Biochemist: The target is a dinitrogenase iron-molybdenum cofactor protein, or possibly one domain of it, and the binder is an antibody Fv.

Target: MKVAIATEGEWVSAHFGHCPEYTLYEIEGNKVVGKTVITNPGHEPGFLPPYLARFGVACIIAGGMGYRAQQLFREMGIEPLLGVEGHVDAVIEAYVDGCLATGESFCSHGEDHECEGHAGGAS

Starting design: VH: QVQLKESGPGLVAPSQSLSITCTVSGFSIRFVRMNWVRQPPEKGLEWLGMILPDGKTEYNSALKSRLSITKDNSKSQVFLKMNSLQTDDTARYYCAMSQFGNALAYWGQGTLVTVSA VL: NIMMTQSPSSLAVSAGEKVTMSCKSSQSLLNEEVDLNFLAWYQQKPGQSPKLLIYWADDRLSGVPDRFTGSGSGTDFTLTINSVQTEDLAVYYCHQTRYLSTFGGGTKLEIK

Predicted structure:
Amino acid sequence: MKVAIATEGEWVSAHFGHCPEYTLYEIEGNKVVGKTVITNPGHEPGFLPPYLARFGVACIIAGGMGYRAQQLFREMGIEPLLGVEGHVDAVIEAYVDGCLATGESFCSHGEDHECEGHAGGAS
Amino acid sequence: QVQLKESGPGLVAPSQSLSITCTVSGFSIRFVRMNWVRQPPEKGLEWLGMILPDGKTEYNSALKSRLSITKDNSKSQVFLKMNSLQTDDTARYYCAMSQFGNALAYWGQGTLVTVSA
Amino acid sequence: NIMMTQSPSSLAVSAGEKVTMSCKSSQSLLNEEVDLNFLAWYQQKPGQSPKLLIYWADDRLSGVPDRFTGSGSGTDFTLTINSVQTEDLAVYYCHQTRYLSTFGGGTKLEIK
């Protein structure tokens, strides 16, 4: 099982789609057994959810994510865990222990937020 | 290693309720989708429903009025309740964990429930 | 509800032969926005729980032998076993998850 974390400088990124990297953790039982960092391919907004799905990701962790991306992940059976902060290694340990604190997307509080993923929007 | 184990009553009289517990070890159920599937003897698989991480449920439309799925994250347990049992509800009942487009990646051994007068 | 039709209902082959089995859905399982087919294949050996083989129509789960191949898109899907082994004796089920989940009726594979 793999878990992806939207990553900026070893910390959870506040924005799913605009982070420089994704950290992929391989998990067996309750143990982290692997860690791989991949570069964000920098594609159009609709590209990332199926791209990460093909890596075998079961869960995506970020500070914020637009509603459309959340919907696509849920349709693919990938759970978005949002409102998360901290160092990626501490976050994954809290995830495997079942203790990870989650909340509302950091993007859910503004109507004009970039992470809302507007149709035909400027990014 | 992820392990799922169902525990149920074995024998149930018609018109009574069924309660089955799925206990999950080796992984937290807090962030995953958990499913119930049944298989009558010598027959195919029938999906019953699932519970999402936030506690929302989806049910087989034909059985929805008789089904309730709940969970207790702290005990790593998922519960199936089915009301108004009849003899054609005799089946092996499985719990299963979703992955990859809601495909069922981990299965329990199943528990046989016989509905007999 | 989405009807899933598997064919044949059963077949018998000798070890080493190629096997092809069909799964058809009453509606498209392709989500064009993500370009994924929400179709999985399972193997159930006698007396065992089902085991996931293939997800998203053509992705093999880690640890599944490469003789198992999923193919197809939309409404028509195929599971192929390129060189059947004696341990492949099982019932094979397809499963759609684009809508409320439904299983096909299964294809029973016997080894002569």
């Amino acid at each position: 099982m793999k878990v992806a974390i939207a990553t900026e400088g070893e910390w959870v990124s506040a924005h799913f789609g605009h982070c420089p990297e994704y950290t992929l953790y391989e998990i067996e039982g309750n143990k982290v057994v692997g860690k791989t960092v991949i570069t964000n391919p920098g594609h159009e907004p609709g590209f990332l959810p199926p791209y990460l799905a093909r890596f075998g990701v079961a869960c995506i962790i970020a500070g914020g994510m637009g509603y459309r991306a959340q919907q696509l992940f849920r349709e693919m059976g990938i759970e978005p865990l949002l409102g998360v902060e901290g160092h990626v290694d501490a976050v994954i340990e809290a995830y495997v222990d079942g203790c990870l604190a989650t909340g509302e997307s950091f993007c859910s509080h503004g109507e004009d937020h970039e992470c809302e993923g507007h149709a035909g929007g400027a990014s | 290693q992820v392990q799922l184990k169902e525990s149920g009553p074995g024998l149930v009289a018609p018109s009574q309720s069924l309660s089955i517990t799925c206990t999950v070890s080796g992984f937290s159920i807090r962030f995953v989708r958990m499913n119930w599937v049944r298989q009558p003897p010598e027959k195919g698989l029938e999906w019953l429903g699932m519970i999402l991480p936030d506690g929302k449920t989806e049910y087989n439309s034909a059985l929805k009025s008789r089904l309730s799925i709940t969970k207790d994250n702290s005990k790593s347990q998922v519960f199936l309740k089915m009301n108004s049992l009849q003899t054609d509800d005799t089946a092996r009942y499985y719990c299963a964990m979703s992955q990859f487009g809601n495909a069922l990646a981990y299965w329990g051994q199943g528990t046989l429930v016989t509905v007999s007068a | 509800n989405i009807m899933m039709t598997q064919s044949p209902s059963s077949l018998a082959v000798s070890a080493g032969e190629k096997v092809t089995m069909s799964c058809k859905s009453s509606q498209s399982l392709l989500n064009e926005e993500v370009d994924l087919n929400f179709l999985a294949w399972y193997q159930q050996k006698p007396g065992q729980s089902p085991k996931l083989l293939i997800y998203w129509a053509d992705d093999r789960l880690s640890g599944v032998p490469d003789r198992f191949t999923g193919s197809g898109s939309g409404t028509d899907f195929t599971l192929t076993i390129n060189s059947v082994q004696t341990e492949d004796l099982a019932v094979y089920y397809c499963h759609q998850t684009r809508y409320l989940s439904t299983f096909g009726g299964g294809t029973k594979l016997e080894i002569k």

Where is the site?

Structural biologist: The light chain meets target helices around Pro50 and Met76, while the heavy chain reaches Glu79, Tyr95 and neighboring loops. Every structure, gain, loss and neutral result here is computed, not measured. Numbering is sequential along each chain. Binder residues are labelled heavy or light, and all others belong to the target. Each candidate is built on and compared with the baseline, the best design so far.

Biochemist: What does heavy S28H + light N31H do?

Structural biologist: Heavy Ser28 in CDR-H1 grazes Val96 and Gly98, and light Asn31 in CDR-L1 hydrogen-bonds to Glu75. The pair is predicted to be beneficial and enters the baseline. Light His31 keeps that bond, while heavy His28 rests against Asp97 and Gly98. The added packing may help, though neither substitution is tested alone.

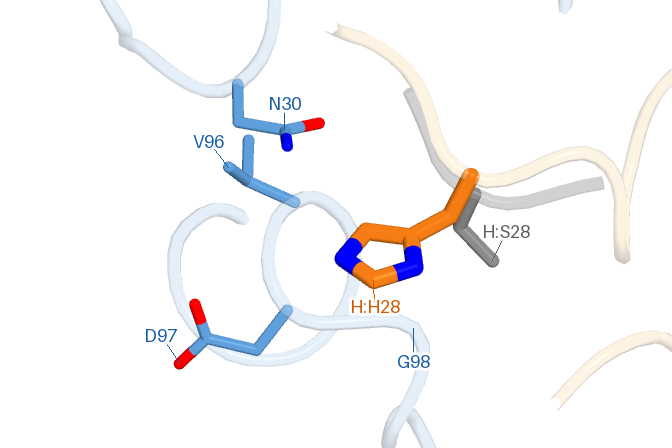
Heavy S28H, with the old side chain gray, the new one orange, and target Asn30, Val96, Asp97 and Gly98 blue. Throughout, dashed lines are the polar contacts of just the one model drawn; the text follows the consensus of the predictions, so the two can differ.

Biochemist: And heavy V32R + R33Y + L52W + P53A?

Structural biologist: Heavy Arg33 bonds to the Arg74 backbone, heavy Pro53 in CDR-H2 meets Glu79, and the others lack steady contacts. Predicted binding is stronger, so all four carry forward. Heavy Tyr33 lies against Gly77 and hydrogen-bonds to Glu79's side chain and the Ile78 and Glu79 backbone. Heavy Trp52 covers Arg74, heavy Ala53 still meets Glu79, and heavy Arg32 makes only glancing contact. The aromatics plausibly fit this surface more closely.

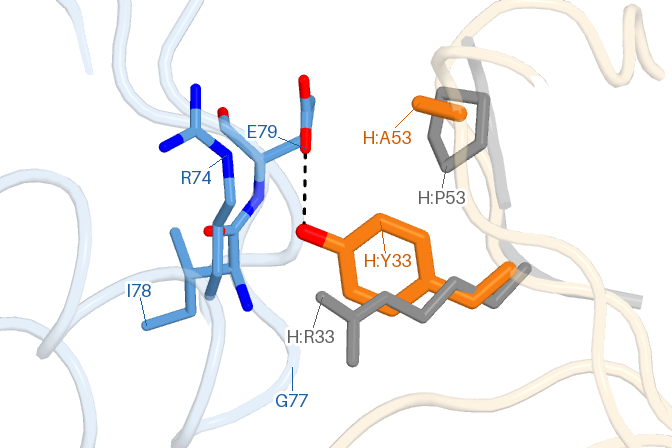
Heavy R33Y + P53A beside target Arg74, Gly77, Ile78 and Glu79.

Biochemist: What about heavy G26S + F27L + G101N + light V34R?

Structural biologist: Heavy Gly26 and heavy Gly101 form backbone bonds with Asn30 and Met76, respectively. Heavy Phe27 contacts Met1, and light Val34 sits among Pro50, Leu72 and Met76. The predicted loss is large. Those backbone bonds survive, but heavy Leu27 packs loosely, and light Arg34 trades Leu72 and Met76 for Gly46. A charge may suit that hydrophobic patch poorly.

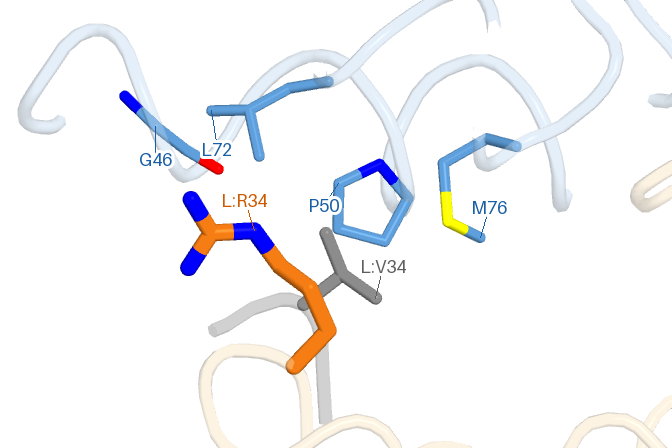
Light V34R with target Gly46, Pro50, Leu72 and Met76.

Biochemist: How does heavy R30H + Y33S + light E33L + V34T fare?

Structural biologist: Heavy Arg30 bonds to the Leu100 backbone, heavy Tyr33 holds Gly77 through Glu79, light Glu33 salt-bridges Arg68, and light Val34 covers the hydrophobic patch. This is a far poorer predicted binder. Both heavy positions largely disengage, the salt bridge disappears, and light Thr34 retains only Pro50. The shorter heavy side chains probably cannot reach their partners.

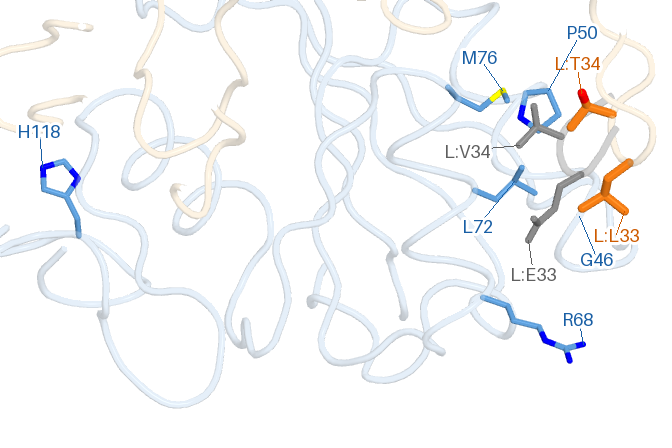
Light V34T + E33L near target Pro50, Arg68, Leu72 and Met76.

Biochemist: And heavy Y33R + Q99L?

Structural biologist: The tyrosine engages Gly77 through Glu79, and heavy Gln99 in CDR-H3 bonds to the Gly56 backbone. Predicted binding is weaker. Heavy Arg33 reaches Arg74 and salt-bridges Glu79, but gives up the tyrosine's backbone bonds, while leucine's side chain cannot hydrogen-bond. The new charge pair apparently fails to compensate.

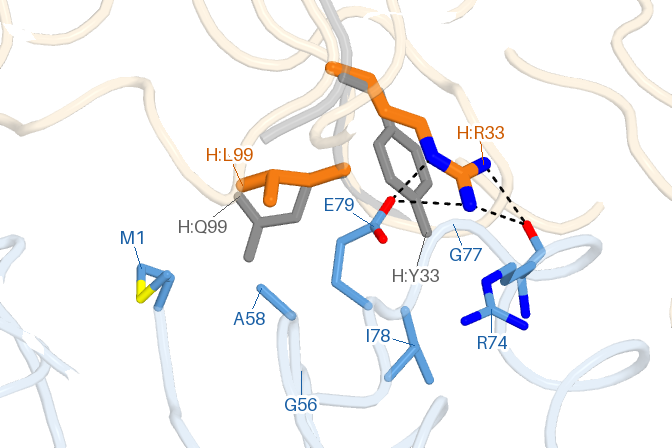
Heavy Y33R + Q99L with target Gly56, Arg74, Ile78 and Glu79.

Biochemist: What happens with heavy G26K + G101Y?

Structural biologist: These glycines make the backbone bonds to Asn30 and Met76. Replacing them is predicted to be deleterious. Both bonds vanish, and the new residues only skim the target, suggesting that bulk hinders close backbone approach.

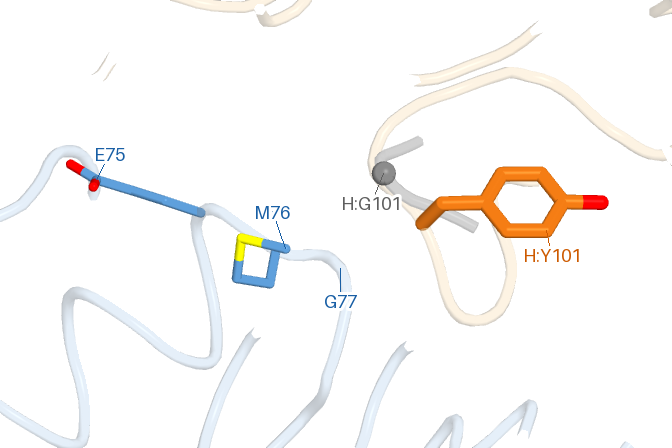
Heavy G101Y beside target Glu75, Met76 and Gly77.

Biochemist: And heavy N102H + light H31Y?

Structural biologist: Heavy Asn102 brushes Arg74 through Gly77, and light His31 bonds to Glu75. The candidate is predicted to be neutral, so the baseline stays. Heavy His102 bonds to the Arg74 backbone, and light Tyr31 adds Arg68 and Leu72. Losing the bond between heavy Gly26 and Asn30 may offset these additions.

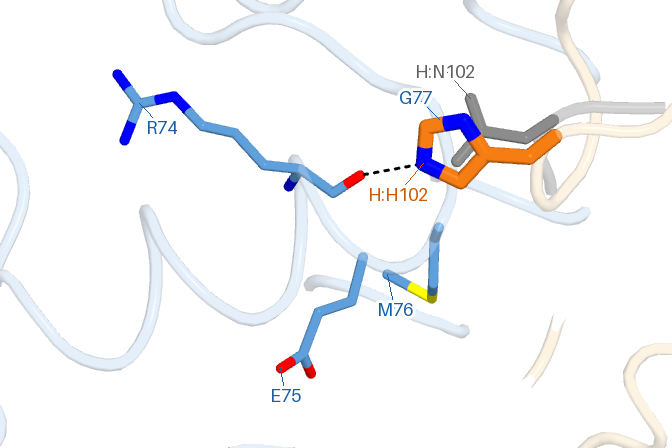
Heavy N102H with target Arg74, Glu75, Met76 and Gly77.

Biochemist: What of heavy Q99H + light E33Y?

Structural biologist: The glutamine bonds to Gly56, while the glutamate pairs with Arg68 and touches Leu72. Predicted binding is about the same, and neither is kept. Heavy His99 preserves the bond and adds packing. Light Tyr33 lies against Pro45, Gly46 and Leu72, so extra surface contact perhaps balances the lost salt bridge.

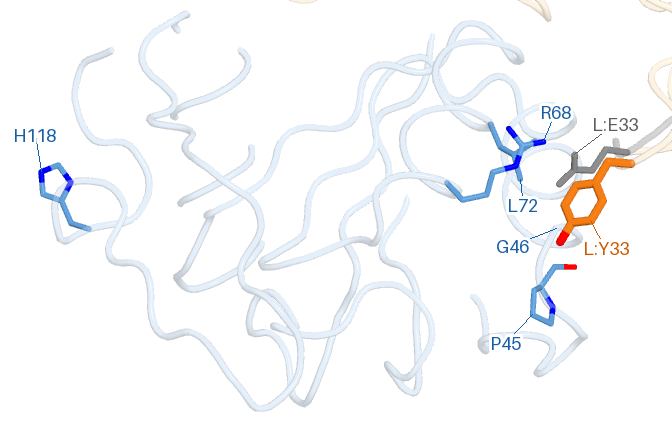
Light E33Y near target Pro45, Gly46, Arg68 and Leu72.

Biochemist: And heavy F27H + Y106L?

Structural biologist: Heavy Phe27 leans on Met1, which heavy Tyr106 only grazes. There is a predicted gain, making this the baseline. Heavy His27 keeps Met1 and bonds to the Gly29 backbone, heavy Leu106 has no steady contact, and heavy His28 shifts its bonding from Val96 and Asp97 to Tyr95. A ring that also hydrogen-bonds may suit this loop, although the substitutions are not separated.

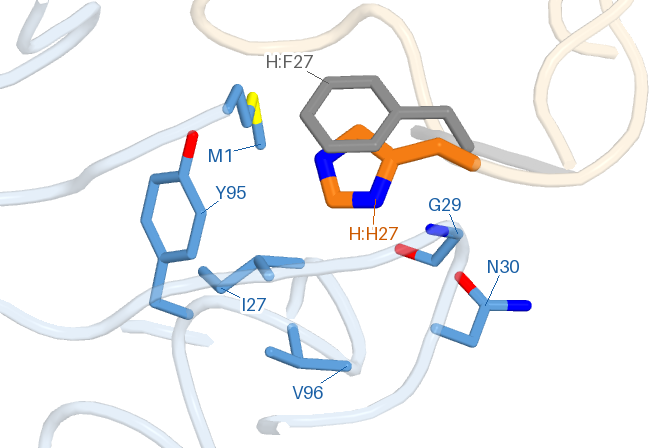
Heavy F27H among target Met1, Gly29, Asn30 and Tyr95.

Biochemist: How about heavy H27F + R32L + K56E + light E33D?

Structural biologist: Heavy His27 engages Met1 and Gly29, heavy Arg32 and heavy Lys56 make little or no contact, and light Glu33 meets Arg68 and Leu72. The prediction is neutral, leaving the baseline unchanged. Light Asp33 retains the salt bridge. Heavy Phe27 exchanges the Gly29 bond for broader packing, so either ring seems workable.

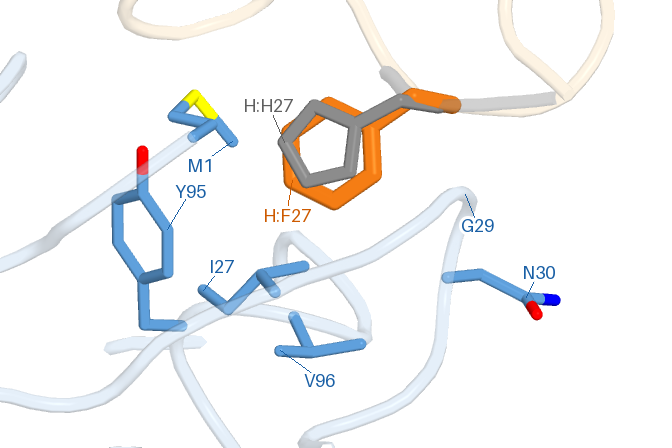
Heavy H27F among target Met1, Gly29, Tyr95 and Val96.

Biochemist: And light E33A + F38L?

Structural biologist: Light Glu33 pairs with Arg68, and light Phe38 covers Glu75 and Met76. No clear predicted gain or loss follows, and the baseline stands. The salt bridge goes, light Leu38 keeps Met76, and light Trp56 in CDR-L2 picks up Pro50 and Arg54. That bridge appears dispensable here.

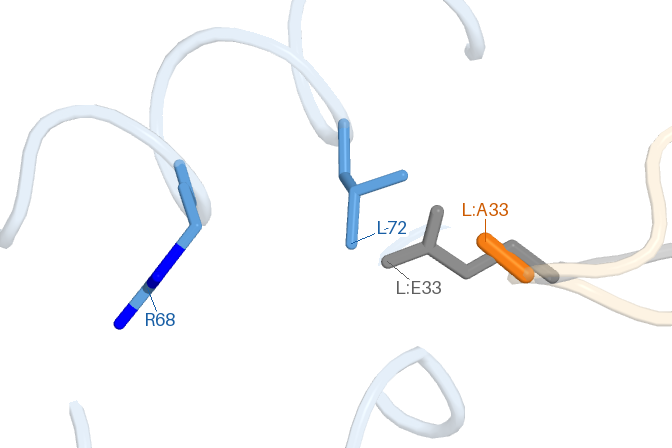
Light E33A beside target Arg68 and Leu72.

Biochemist: What does heavy F31V + light L36Y do?

Structural biologist: Heavy Phe31 nestles among Leu81, Tyr95 and Leu100, while light Leu36 touches Pro50. Predicted binding is much weaker. Light Tyr36 adds Met76, but heavy Val31 has no steady partner, and the nearby heavy histidines lose contacts. Valine is probably too small to anchor CDR-H1 in that hydrophobic cluster.

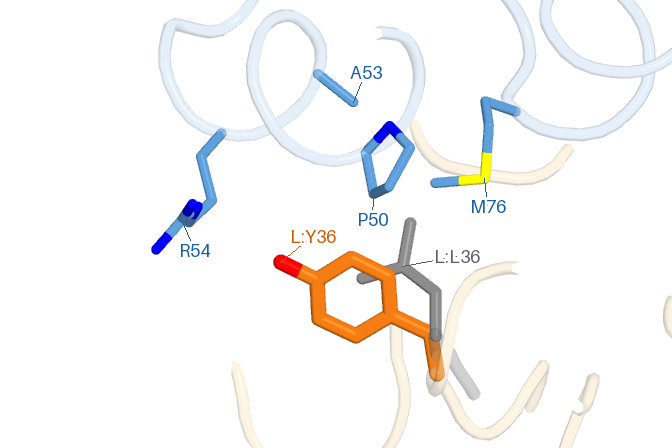
Light L36Y with target Pro50, Ala53, Arg54 and Met76.

Biochemist: And heavy F100Y + N102D + light E33Q + V34F?

Structural biologist: Heavy Phe100 rests on Gly56, and heavy Asn102 bonds to the Glu75 backbone in this baseline. The light residues meet Arg68 and the hydrophobic patch. The combination is predicted to be deleterious. Heavy Tyr100, light Gln33 and light Phe34 keep similar partners, but heavy Asp102 loses its bond. That may matter, since aspartate cannot donate a hydrogen bond as asparagine does.

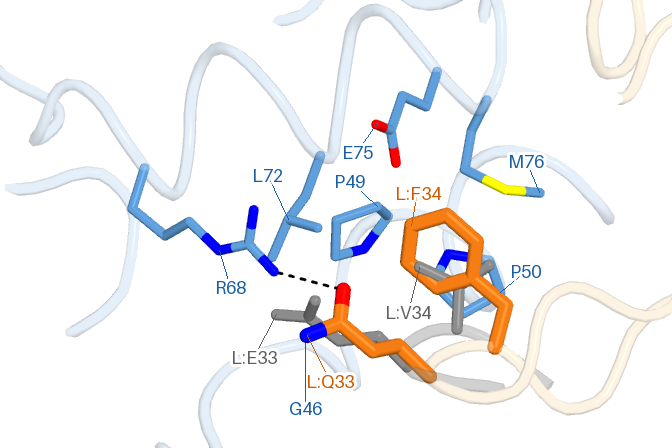
Light V34F + E33Q near target Pro50, Arg68, Leu72 and Met76.

Biochemist: What about heavy N102E + light V34L?

Structural biologist: The asparagine bonds to Glu75, and the valine touches Pro50, Leu72 and Met76. This candidate is a poorer predicted binder. Light Leu34 keeps those partners, whereas heavy Glu102 loses the bond and heavy Tyr33 loses its Ile78 bond. An acid near Glu75 is a plausible cause, though extra bulk at light 34 could contribute.

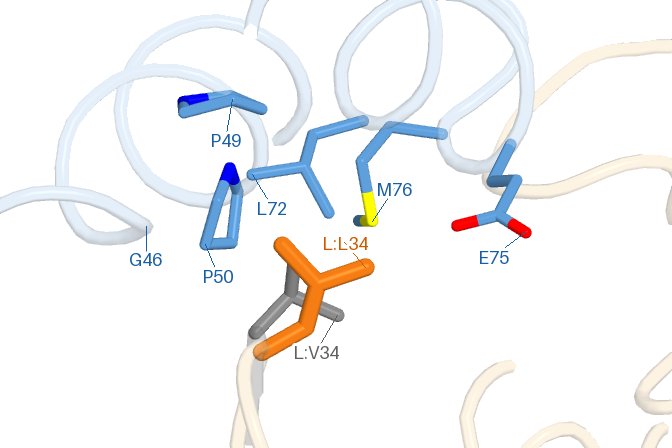
Light V34L with target Pro50, Leu72 and Met76.

Biochemist: And heavy R32P + F100G?

Structural biologist: Heavy Arg32 skims Met1, Ala58 and Tyr95, and heavy Phe100 covers Gly56. A large predicted loss results. Heavy Pro32 meets Ala58, but heavy Gly100 leaves Gly56, and CDR-H1 loses bonds to Gly29 and Tyr95. Proline may distort one loop while glycine loosens the other.

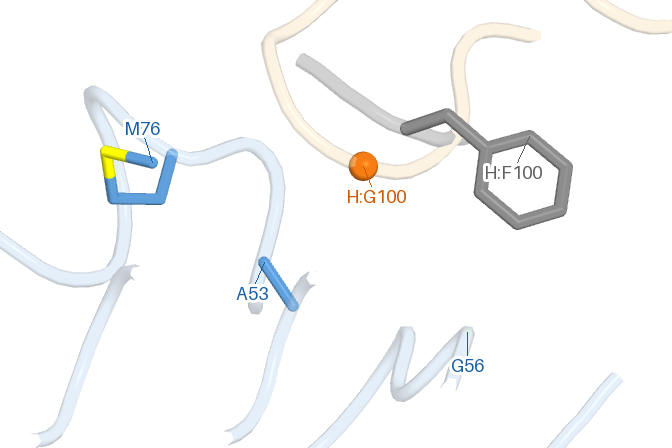
Heavy F100G near target Ala53, Gly56 and Met76.

Biochemist: How does heavy F31V + N102H fare?

Structural biologist: The phenylalanine contacts Leu81, Tyr95 and Leu100, and the asparagine bonds to Glu75. Predicted binding is weaker. Heavy His102 bonds to the Arg74 backbone, but heavy Val31 again disengages. Since this histidine also appears in a neutral candidate, the missing phenyl ring is the likelier cause.

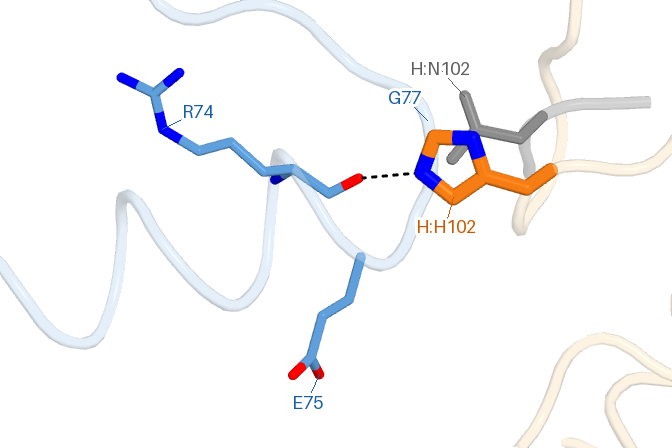
Heavy N102H beside target Arg74, Glu75 and Gly77.

Biochemist: Which design is best overall?

Structural biologist: The one carrying heavy F27H + S28H + V32R + R33Y + L52W + P53A + Y106L + light N31H. It is a far better predicted binder than the start, with a confidently modelled interface.

Final design: VH: QVQLKESGPGLVAPSQSLSITCTVSGHHIRFRYMNWVRQPPEKGLEWLGMIWADGKTEYNSALKSRLSITKDNSKSQVFLKMNSLQTDDTARYYCAMSQFGNALALWGQGTLVTVSA VL: NIMMTQSPSSLAVSAGEKVTMSCKSSQSLLHEEVDLNFLAWYQQKPGQSPKLLIYWADDRLSGVPDRFTGSGSGTDFTLTINSVQTEDLAVYYCHQTRYLSTFGGGTKLEIK

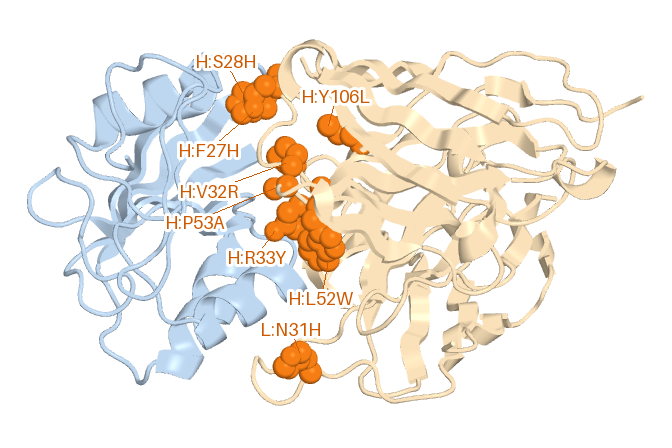
The whole final complex, with the target pale blue, the binder pale orange, and side chains that differ from the start as orange spheres.

Biochemist: So what does this target want from a binder?

Structural biologist: Because substitutions come in groups, individual roles remain inferences. The predictions favor aromatics across the heavy loops: heavy Phe31 in the Leu81, Tyr95 and Leu100 cluster, heavy Tyr33 along Gly77 through Glu79, heavy Trp52 against Arg74, and heavy Phe100 over Gly56. They also favor hydrogen-bond donors facing exposed target backbone, as at heavy 28, 30, 99 and 102, and a compact hydrophobic valine at light 34. Heavy 27 accepts histidine or phenylalanine, and light 33 tolerates varied side chains.

The predictions argue against shrinking heavy 31, 33 or 100, enlarging the glycines at heavy 26 and 101, or placing proline at heavy 32 or an acid at heavy 102. They likewise disfavor designs with a charged, polar or bulkier residue at light 34, facing Pro50, Leu72 and Met76.